Reading a minibinder interface on 3-hydroxyisobutyrate dehydrogenase

The target, 3-hydroxyisobutyrate dehydrogenase from Pseudacidovorax: MTRPVGFIGLGTMGEPMVATLRRAGVAVLGFDVRPEAAQRLAADTGMEAADSAASVFARCREVIAMVPTSAHLEEMLFGEGGAAPSATPGTLLVDMSSGEPSATRRIGERLAAQDVGMVDAPVSGNVVRARKGDLAIMLGGSDADCERASAVLQPMARAIFRTGALGSGQAMKALNNLASAAGFWIASEVLAIGRKAGLDPVVMLDVLNASTGSNNSTQNKFKPFVLSGNYQGNFLLPLMVKDLGIAAGLARETEADAPLATQVLALWQQALQALGPTADHTEVARLVAERSHTQLH

The starting minibinder, 87 residues long: FKEEIKKLLEEIYKELMRQIKDEEKRMAATLDMMRIRNYLKYKAKTPEEYQGLLAMVAHAIRFNVKRADLNPKRLEELYNKLKKVIS

The predicted pose of the binder on its target:
């Protein structure tokens, strides 16, 4: 009997990831706090539904976690009634959540005390890419653990980047999103300034994208989501602010002098407070324009 | 029906933000409520899915009350109102 891969967290990204593993013939034992989510995915994919995170760890030697934060992972593992005591020595935790590098290392050290390995494997890609097995994965951990994790992750991955030691995948993801968030904010201000100066936002974007002011946001986000008034950029504002907080924590931990990153975090935190937890990150451009008494769409 | 649930989720979010001062803990609570609000908006359609929403809210309240040592009284009152609306 083939031992299943464990999967904890069957939300927006977890569900298509499991479906992809199942299409590849991988036996999966899955758990979510919503019983109907596991039951529905079991019916749709042939995944086995588990009653608890602890039962997943009791039966599986590779366990994938896709939960909101490192704190949720830590509580699931080590809180009252947590799952870590059920893990068999030699088990590997594959943390695909977006979390904090220092918390990831702390969790890994605690698991190592009971002979349980850990890698961090946060992803880049959306639900569509997860469904297609087309994710980019940033994999951190020991060489042995990462090689073992790569075999489990392969059906989901377009590419697996070995970023370094445990926590390095989380760090790389947060730093990428810091650069993306800063780029989006400054482009929003540039367009607002230009709009007030009588420039056409479409023309401004064409010039920026042909010039040295180009970035991912000017190329890929403003026309389809901001100028259209659509604001459905498929990345929610709290998720961006979380990644910025992780990046700021990394700057403090390494004692890097990062005054711009500090300001970017503060600006995005204010935007989250103003727009609320269900806003898309691209709605920040609307806020920036409104504060300058103009509009971009 | 969905509008009443949305108002109660907003009250739960406001109560969490009122009690939690630590920025990291506030972010975890925000992410919990974000996921619940998106589930309501884009996923919850069947009675089973609304029971799933209740499970998400109960889990979020338990997690945040325990982690941040909160007073659970108001949060439990809001949960019970939500449970009544959904039942």
């Amino acid at each position: 009997m083939t031992r299943p891969v464990g999967f904890i967290g069957l939300g927006t990204m977890g569900e298509p990831m499991v479906a992809t593993l199942r299409r590849a013939g991988v036996a999966v034992l899955g758990f979510d706090v919503r019983p109907e989510a596991a039951q529905r995915l079991a019916a749709d994919t042939g995944m086995e539904a588990a009653d608890s995170a602890a039962s997943v760890f009791a039966r599986c030697r590779e366990v994938i976690a896709m939960v909101p934060t490192s704190a949720h992972l830590e509580e699931m593992l080590f809180g009252e009634g947590g799952a870590a005591p059920s893990a068999t020595p030699g088990t590997l935790l594959v943390d695909m959540s977006s979390g904090e590098p220092s918390a990831t290392r702390r969790i890994g050290e605690r698991l190592a005390a009971q002979d349980v390995g850990m890698v961090d494997a946060p992803v880049s890609g959306n639900v569509v890419r997860a469904r297609k097995g087309d994710l980019a994965i940033m994999l951190g951990g020991s060489d042995a653990d990462c090689e073992r994790a790569s075999a489990v992750l392969q059906p989901m991955a377009r590419a697996i980047f070995r970023t370094g030691a445990l926590g390095s995948g989380q760090a790389m993801k947060a730093l990428n999103n810091l650069a993306s968030a800063a780029g989006f904010w400054i482009a929003s201000e540039v367009l607002a300034i230009g709009r007030k100066a009588g420039l056409d936002p479409v023309v401004m974007l064409d010039v920026l994208n042909a010039s040295t002011g180009s970035n991912n946001s000017t190329q890929n986000k403003f026309k389809p989501f901001v100028l259209s008034g659509n604001y459905q950029g498929n990345f929610l504002l709290p998720l961006m602010v979380k990644d910025l907080g992780i990046a700021a924590g990394l700057a403090r931990e390494t004692e890097a002098d990062a005054p711009l990153a500090t300001q970017v975090l503060a600006l995005w935190q204010q935007a989250l407070q103003a727009l609320g937890p269900t806003a898309d990150h691209t709605e920040v451009a609307r806020l920036v324009a409104e504060r300058s008494h103009t509009q971009l769409h | 029906f969905k509008e009443e649930i949305k108002k109660l989720l907003e009250e739960i979010y406001k109560e969490l933000m009122r009690q939690i001062k630590d920025e990291e803990k506030r972010m975890a609570a925000t992410l919990d409520m974000m996921r619940i609000r998106n589930y309501l908006k884009y996923k919850a359609k069947t009675p089973e899915e609304y029971q799933g929403l209740l499970a998400m809210v109960a889990h979020a309240i338990r997690f945040n009350v325990k982690r941040a040592d909160l007073n659970p009284k108001r949060l439990e009152e809001l949960y019970n109102k939500l449970k009544k609306v959904i039942s």

The site includes a largely nonpolar patch around target L236, P238, L239 and P277, a stretch from target P68 to E75, and a charged region around target R34, E36 and R40. The binder meets it mainly with its second and third helices. All structures here are modeled, so every effect on binding is a prediction, not a measurement.

Each candidate is compared with the reference, the best design so far, beginning with the starting sequence. Target residues are always labeled as such; all others are the binder's.

How would E23->P, replacing a second-helix glutamate that grazes target Q269, change predicted engagement? It weakens engagement. P23 makes no lasting contact, and proline, lacking a backbone hydrogen-bond donor, may disturb the helix.

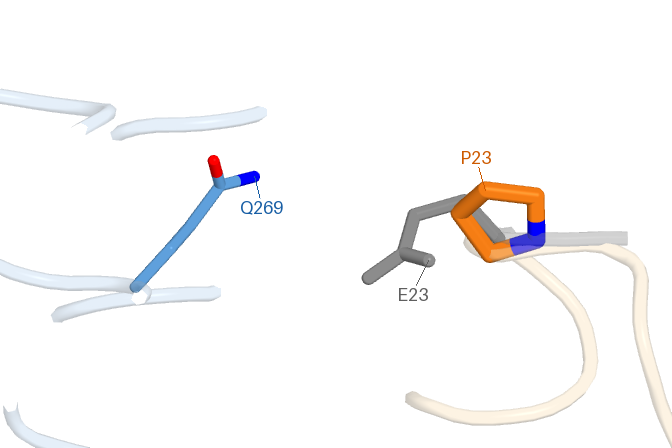
E23->P beside target Q269, with the old side chain gray, the new one orange and target residues blue. Each close-up shows one of several predicted models, with close polar atoms joined by dashes; only those that persist from model to model count as bonds in the text.

D32 hydrogen-bonds to target H72, and E49, in the third helix, forms a salt bridge with target R40. Is D32->E/E49->K predicted to bind more tightly or more loosely than the reference? Much more loosely. The model cannot place this candidate reliably. A positive charge facing target R40 is a plausible cause, though the longer acid at 32 may contribute.

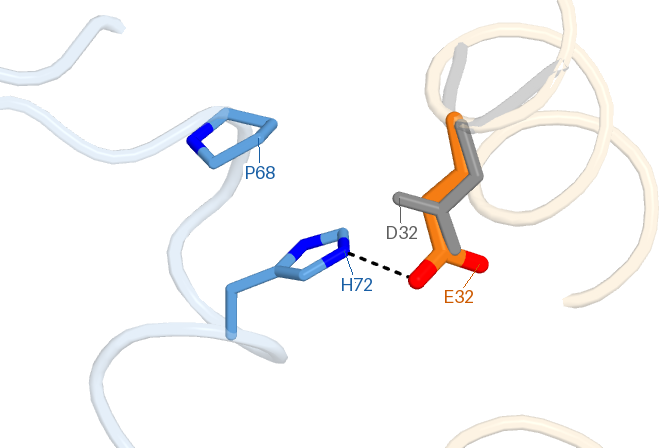
D32->E with target P68 and H72.

E23 brushes target Q269, M27 rests on target V241 and K242, and Y39 lies against target R34 while hydrogen-bonding to target E36. What is the predicted consequence of E23->P/M27->L/Y39->F? Decline. P23 loses its contact, L27 trades target V241 for P238, and F39 has no hydroxyl for the hydrogen bond. Proline already hurts alone, so the other substitutions are hard to judge.

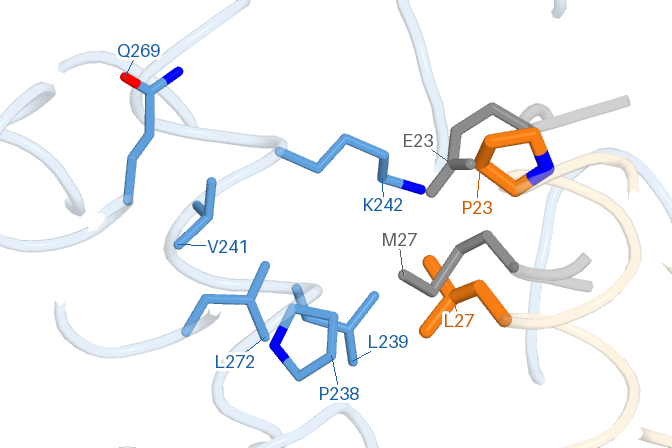
M27->L and E23->P with target P238, V241, K242 and Q269.

M27 meets target V241 and K242, R37 leans on target T278, and loop residue N71 has no regular partner. What's the computed verdict on M27->I/R37->L/N71->D? Unfavorable: weaker binding. I27 only skims target K242, L37 keeps target T278, and D71 stays unengaged. Thinner packing at 27 could matter here, but no substitution is isolated.

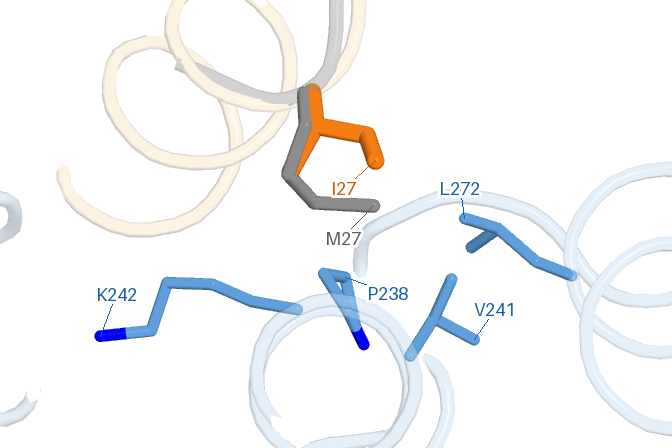
M27->I with target P238, V241 and K242.

L31 nestles against target P238, L239 and K242, while R67 touches target A71. Would L31->K/R67->F be expected to bind weaker than the reference, or stronger? Far weaker, most likely. No dependable bound arrangement emerges. Lysine probably suits this nonpolar spot poorly, especially beside target K242, but the change at 67 may share the blame.

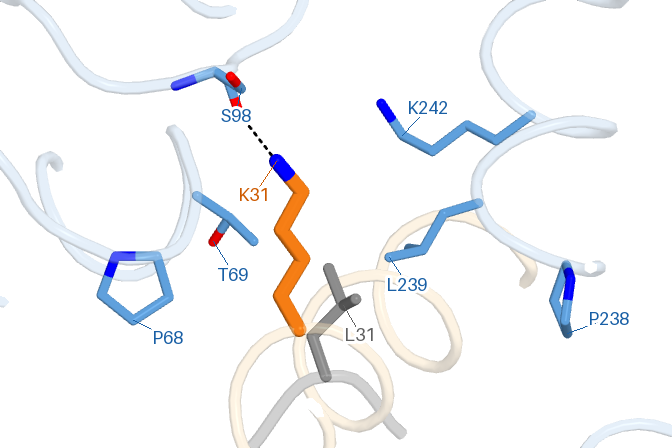
L31->K with target P238, L239 and K242.

E23 skims target Q269, L31 contacts target P238, L239 and K242, and F63 covers target A71, H72 and E75. Claim: E23->P/L31->I/F63->L is a better predicted binder than the reference. Agree or disagree? Disagree; it fares far worse, and its position on the target is uncertain. Reshaping two packing residues may compound the cost of proline.

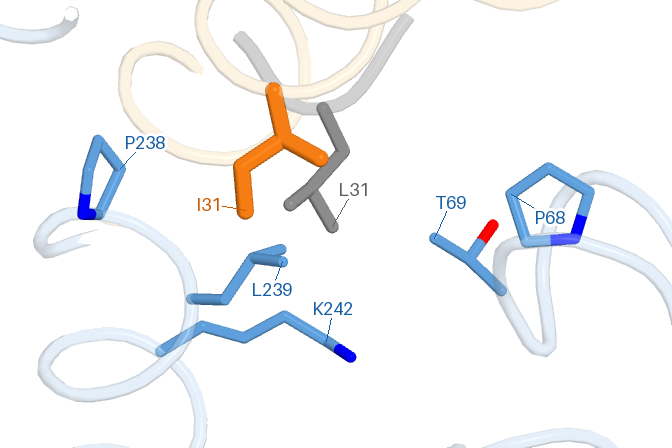
L31->I with target P238, L239 and K242.

E24 sits near the like charge of target E100, A28 grazes target H72, and K66 forms a salt bridge with target E75. How would E24->R/A28->G/K66->V change modeled engagement? It weakens engagement greatly, leaving no trustworthy complex to inspect. Glycine may loosen the helix and valine cannot form the salt bridge, perhaps outweighing any relief of repulsion at 24.

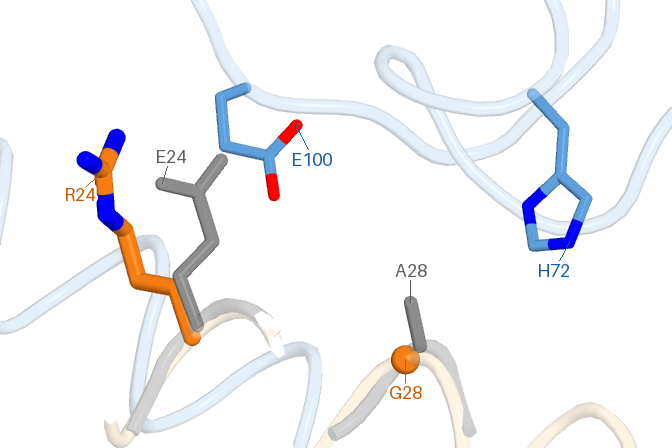
E24->R and A28->G with target H72 and E100, the candidate overlaid on the earlier design's pose.

F1, at the chain's tip, has no stable target contact, and N38, in the second helix, just reaches target L236. Does the model have F1->H/N38->L binding more tightly or more loosely? More tightly than the reference. H1 remains unengaged, while L38 settles against target L236, although L31 loses target L239. Leucine meeting leucine is a plausible explanation, but it is not tested alone. This candidate becomes the reference.

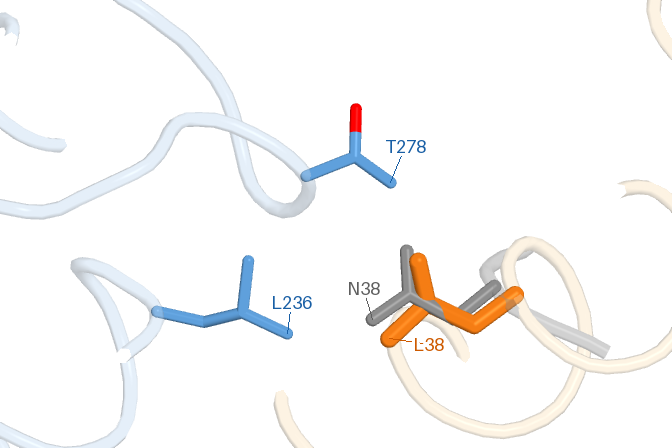
N38->L with target L236 and T278.

In this reference, K66 only brushes target E75 and E80. What verdict describes the predicted consequence of K66->L? Decline. L66 still grazes target E75, and elsewhere the salt bridge from K43 to target E15 disappears. A positive charge probably suits these acidic neighbors even without close contact.

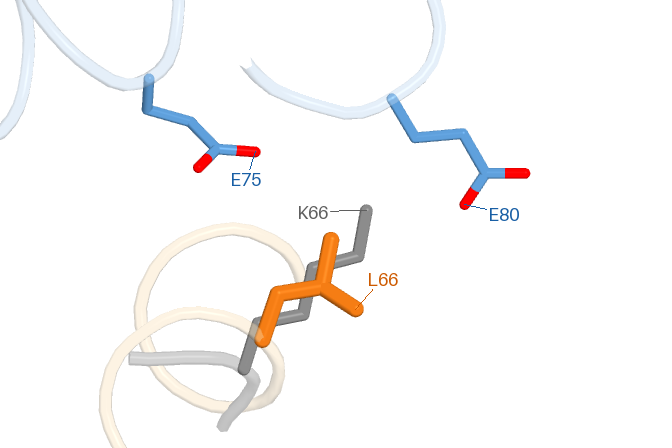
K66->L with target E75 and E80.

M27 lies on target V241 and K242, Y39 engages target R34 and E36, and E49 pairs with target R40. What's the modeled verdict on M27->L/Y39->D/E49->R? Strongly unfavorable: much weaker binding. L27 keeps both contacts, and D39 forms a salt bridge with target R34 but loses the hydrogen bond to target E36. R49 now confronts target R40. Both candidates with a positive residue at 49 do badly, which suggests repulsion.

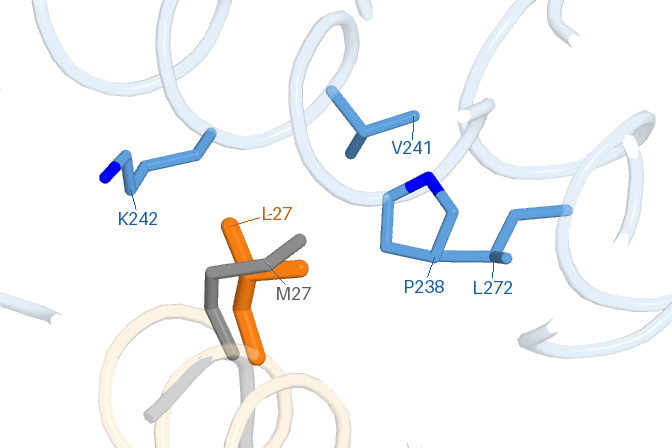
M27->L with target P238, V241 and K242.

R37 rests against target T278. Would R37->L alone be predicted to bind weaker than the reference, or stronger? Much stronger, most likely. L37 keeps that contact, and M27 gains target P238. Leucine may suit the threonine's methyl group better than a flexible, charged chain does, though the contacts hardly explain so large a gain. Its earlier appearance, with other substitutions and without L38, showed no such benefit. This candidate is the new reference.

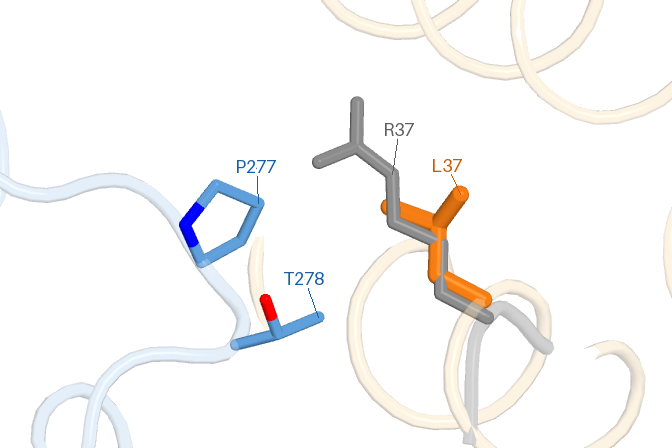
R37->L with target P277 and T278.

L38 now touches target L236 and T278, and F63 spans target A71, H72 and E75. Claim: L38->H/F63->K improves predicted binding. Agree or disagree? Disagree; it is far worse. H38 merely skims target T12 and L236, and K63 only grazes target H72. M27, H59 and K66 lose interactions too. Polar replacements seem to undo packing on both helices.

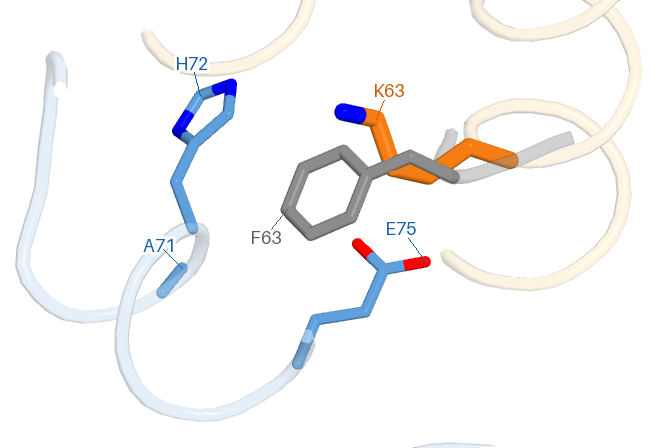
F63->K with target A71, H72 and E75.

D32 touches and hydrogen-bonds to target H72, which F63 also meets, along with target A71 and E75. How would D32->N/F63->I change computed engagement? It weakens engagement sharply. N32 preserves both interactions, but I63 retains only target E75. R35 also ends up near the like charge of target R34, and M27 loses target P238. Losing the broad aromatic ring is a likely cause, though the acid's charge may count too.

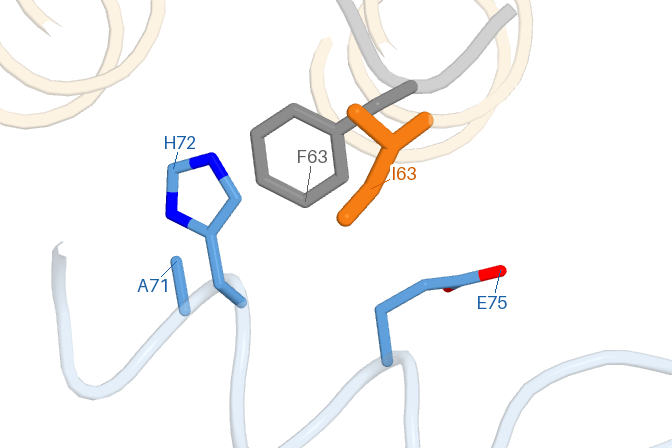
F63->I with target A71, H72 and E75.

M27 contacts target P238, V241 and K242, A28 grazes target T69 and H72, and R35 lies on target P68. Should M27->I/A28->N/R35->E bind more tightly or more loosely, by prediction? More tightly than the reference. This time I27 holds all three partners. N28 hydrogen-bonds to target T69 and leans on target H72, while E35 just brushes target T12. E23, T30 and L31 gain target Q269, P277 and L239, respectively. The new hydrogen bond may help seat the helix, but the credit cannot be divided. All three substitutions carry into the reference.

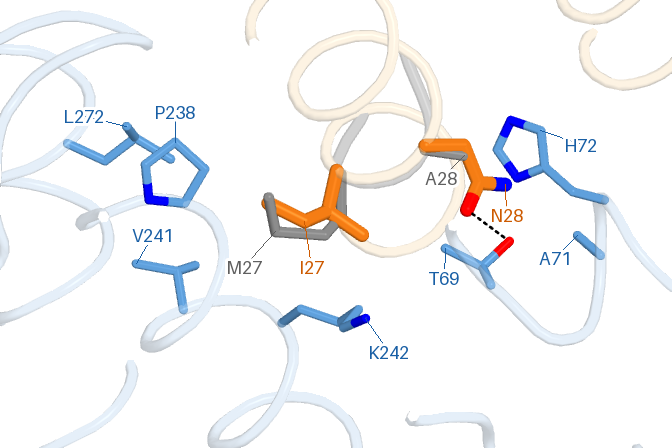
M27->I and A28->N with target T69, H72, P238, V241 and K242.

M34 reaches target L236, P238, L239 and P277. In brief, what is the predicted consequence of M34->D? Steep decline. D34 keeps only target L236 and P277, and E23, I27 and T30 each lose a contact. A short, charged side chain probably cannot fill this nonpolar patch and is costly to bury.

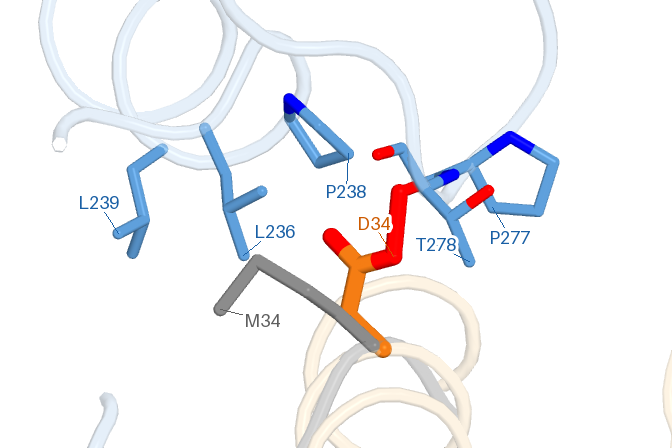
M34->D with target L236, P238, L239 and P277.

L31 sits against target P238, L239 and K242, while R67 touches target A71 and forms salt bridges with target E74 and E75. What's the predicted verdict on L31->Q/R67->Q? Very unfavorable: far weaker binding. Q31 shifts to target P68 and T69, and Q67 keeps just a hydrogen bond to target E75. A55 gains target R34, but E23, I27 and N28 lose contacts. Giving up both nonpolar packing and charge pairing likely explains the drop.

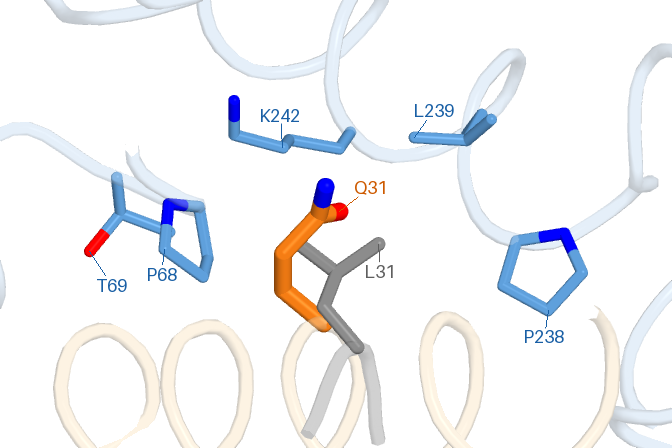
L31->Q with target P68, T69, P238, L239 and K242.

The best design overall carries F1->H/M27->I/A28->N/R35->E/R37->L/N38->L. It is predicted to bind far better than the start, with a confidently modeled interface.

Its sequence: HKEEIKKLLEEIYKELMRQIKDEEKRINATLDMMEILLYLKYKAKTPEEYQGLLAMVAHAIRFNVKRADLNPKRLEELYNKLKKVIS

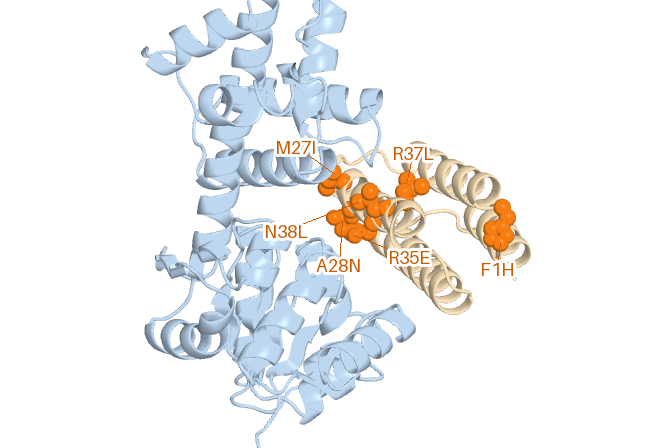
The whole final complex, with the target pale blue, the binder pale orange and side chains that differ from the start as orange spheres.

The predictions favor a nonpolar face on the second helix: isoleucine or methionine at 27, L31 and M34 over the patch around target P238, and L37 and L38 by target T278 and L236. On the third helix, they favor the ring of F63 across target A71, H72 and E75.

Around this core they favor matched polar partners: N28 for target T69, D32 for target H72, Y39 for target R34 and E36, an acid at 49 for target R40, and positive residues at 66 and 67 for the acidic stretch around target E75. They disfavor proline at 23, positive charge at 49, and polar replacements in the core. Support is most direct at 23, 34, 37 and 66, where substitutions are tested singly; the other preferences are inferred from combined changes.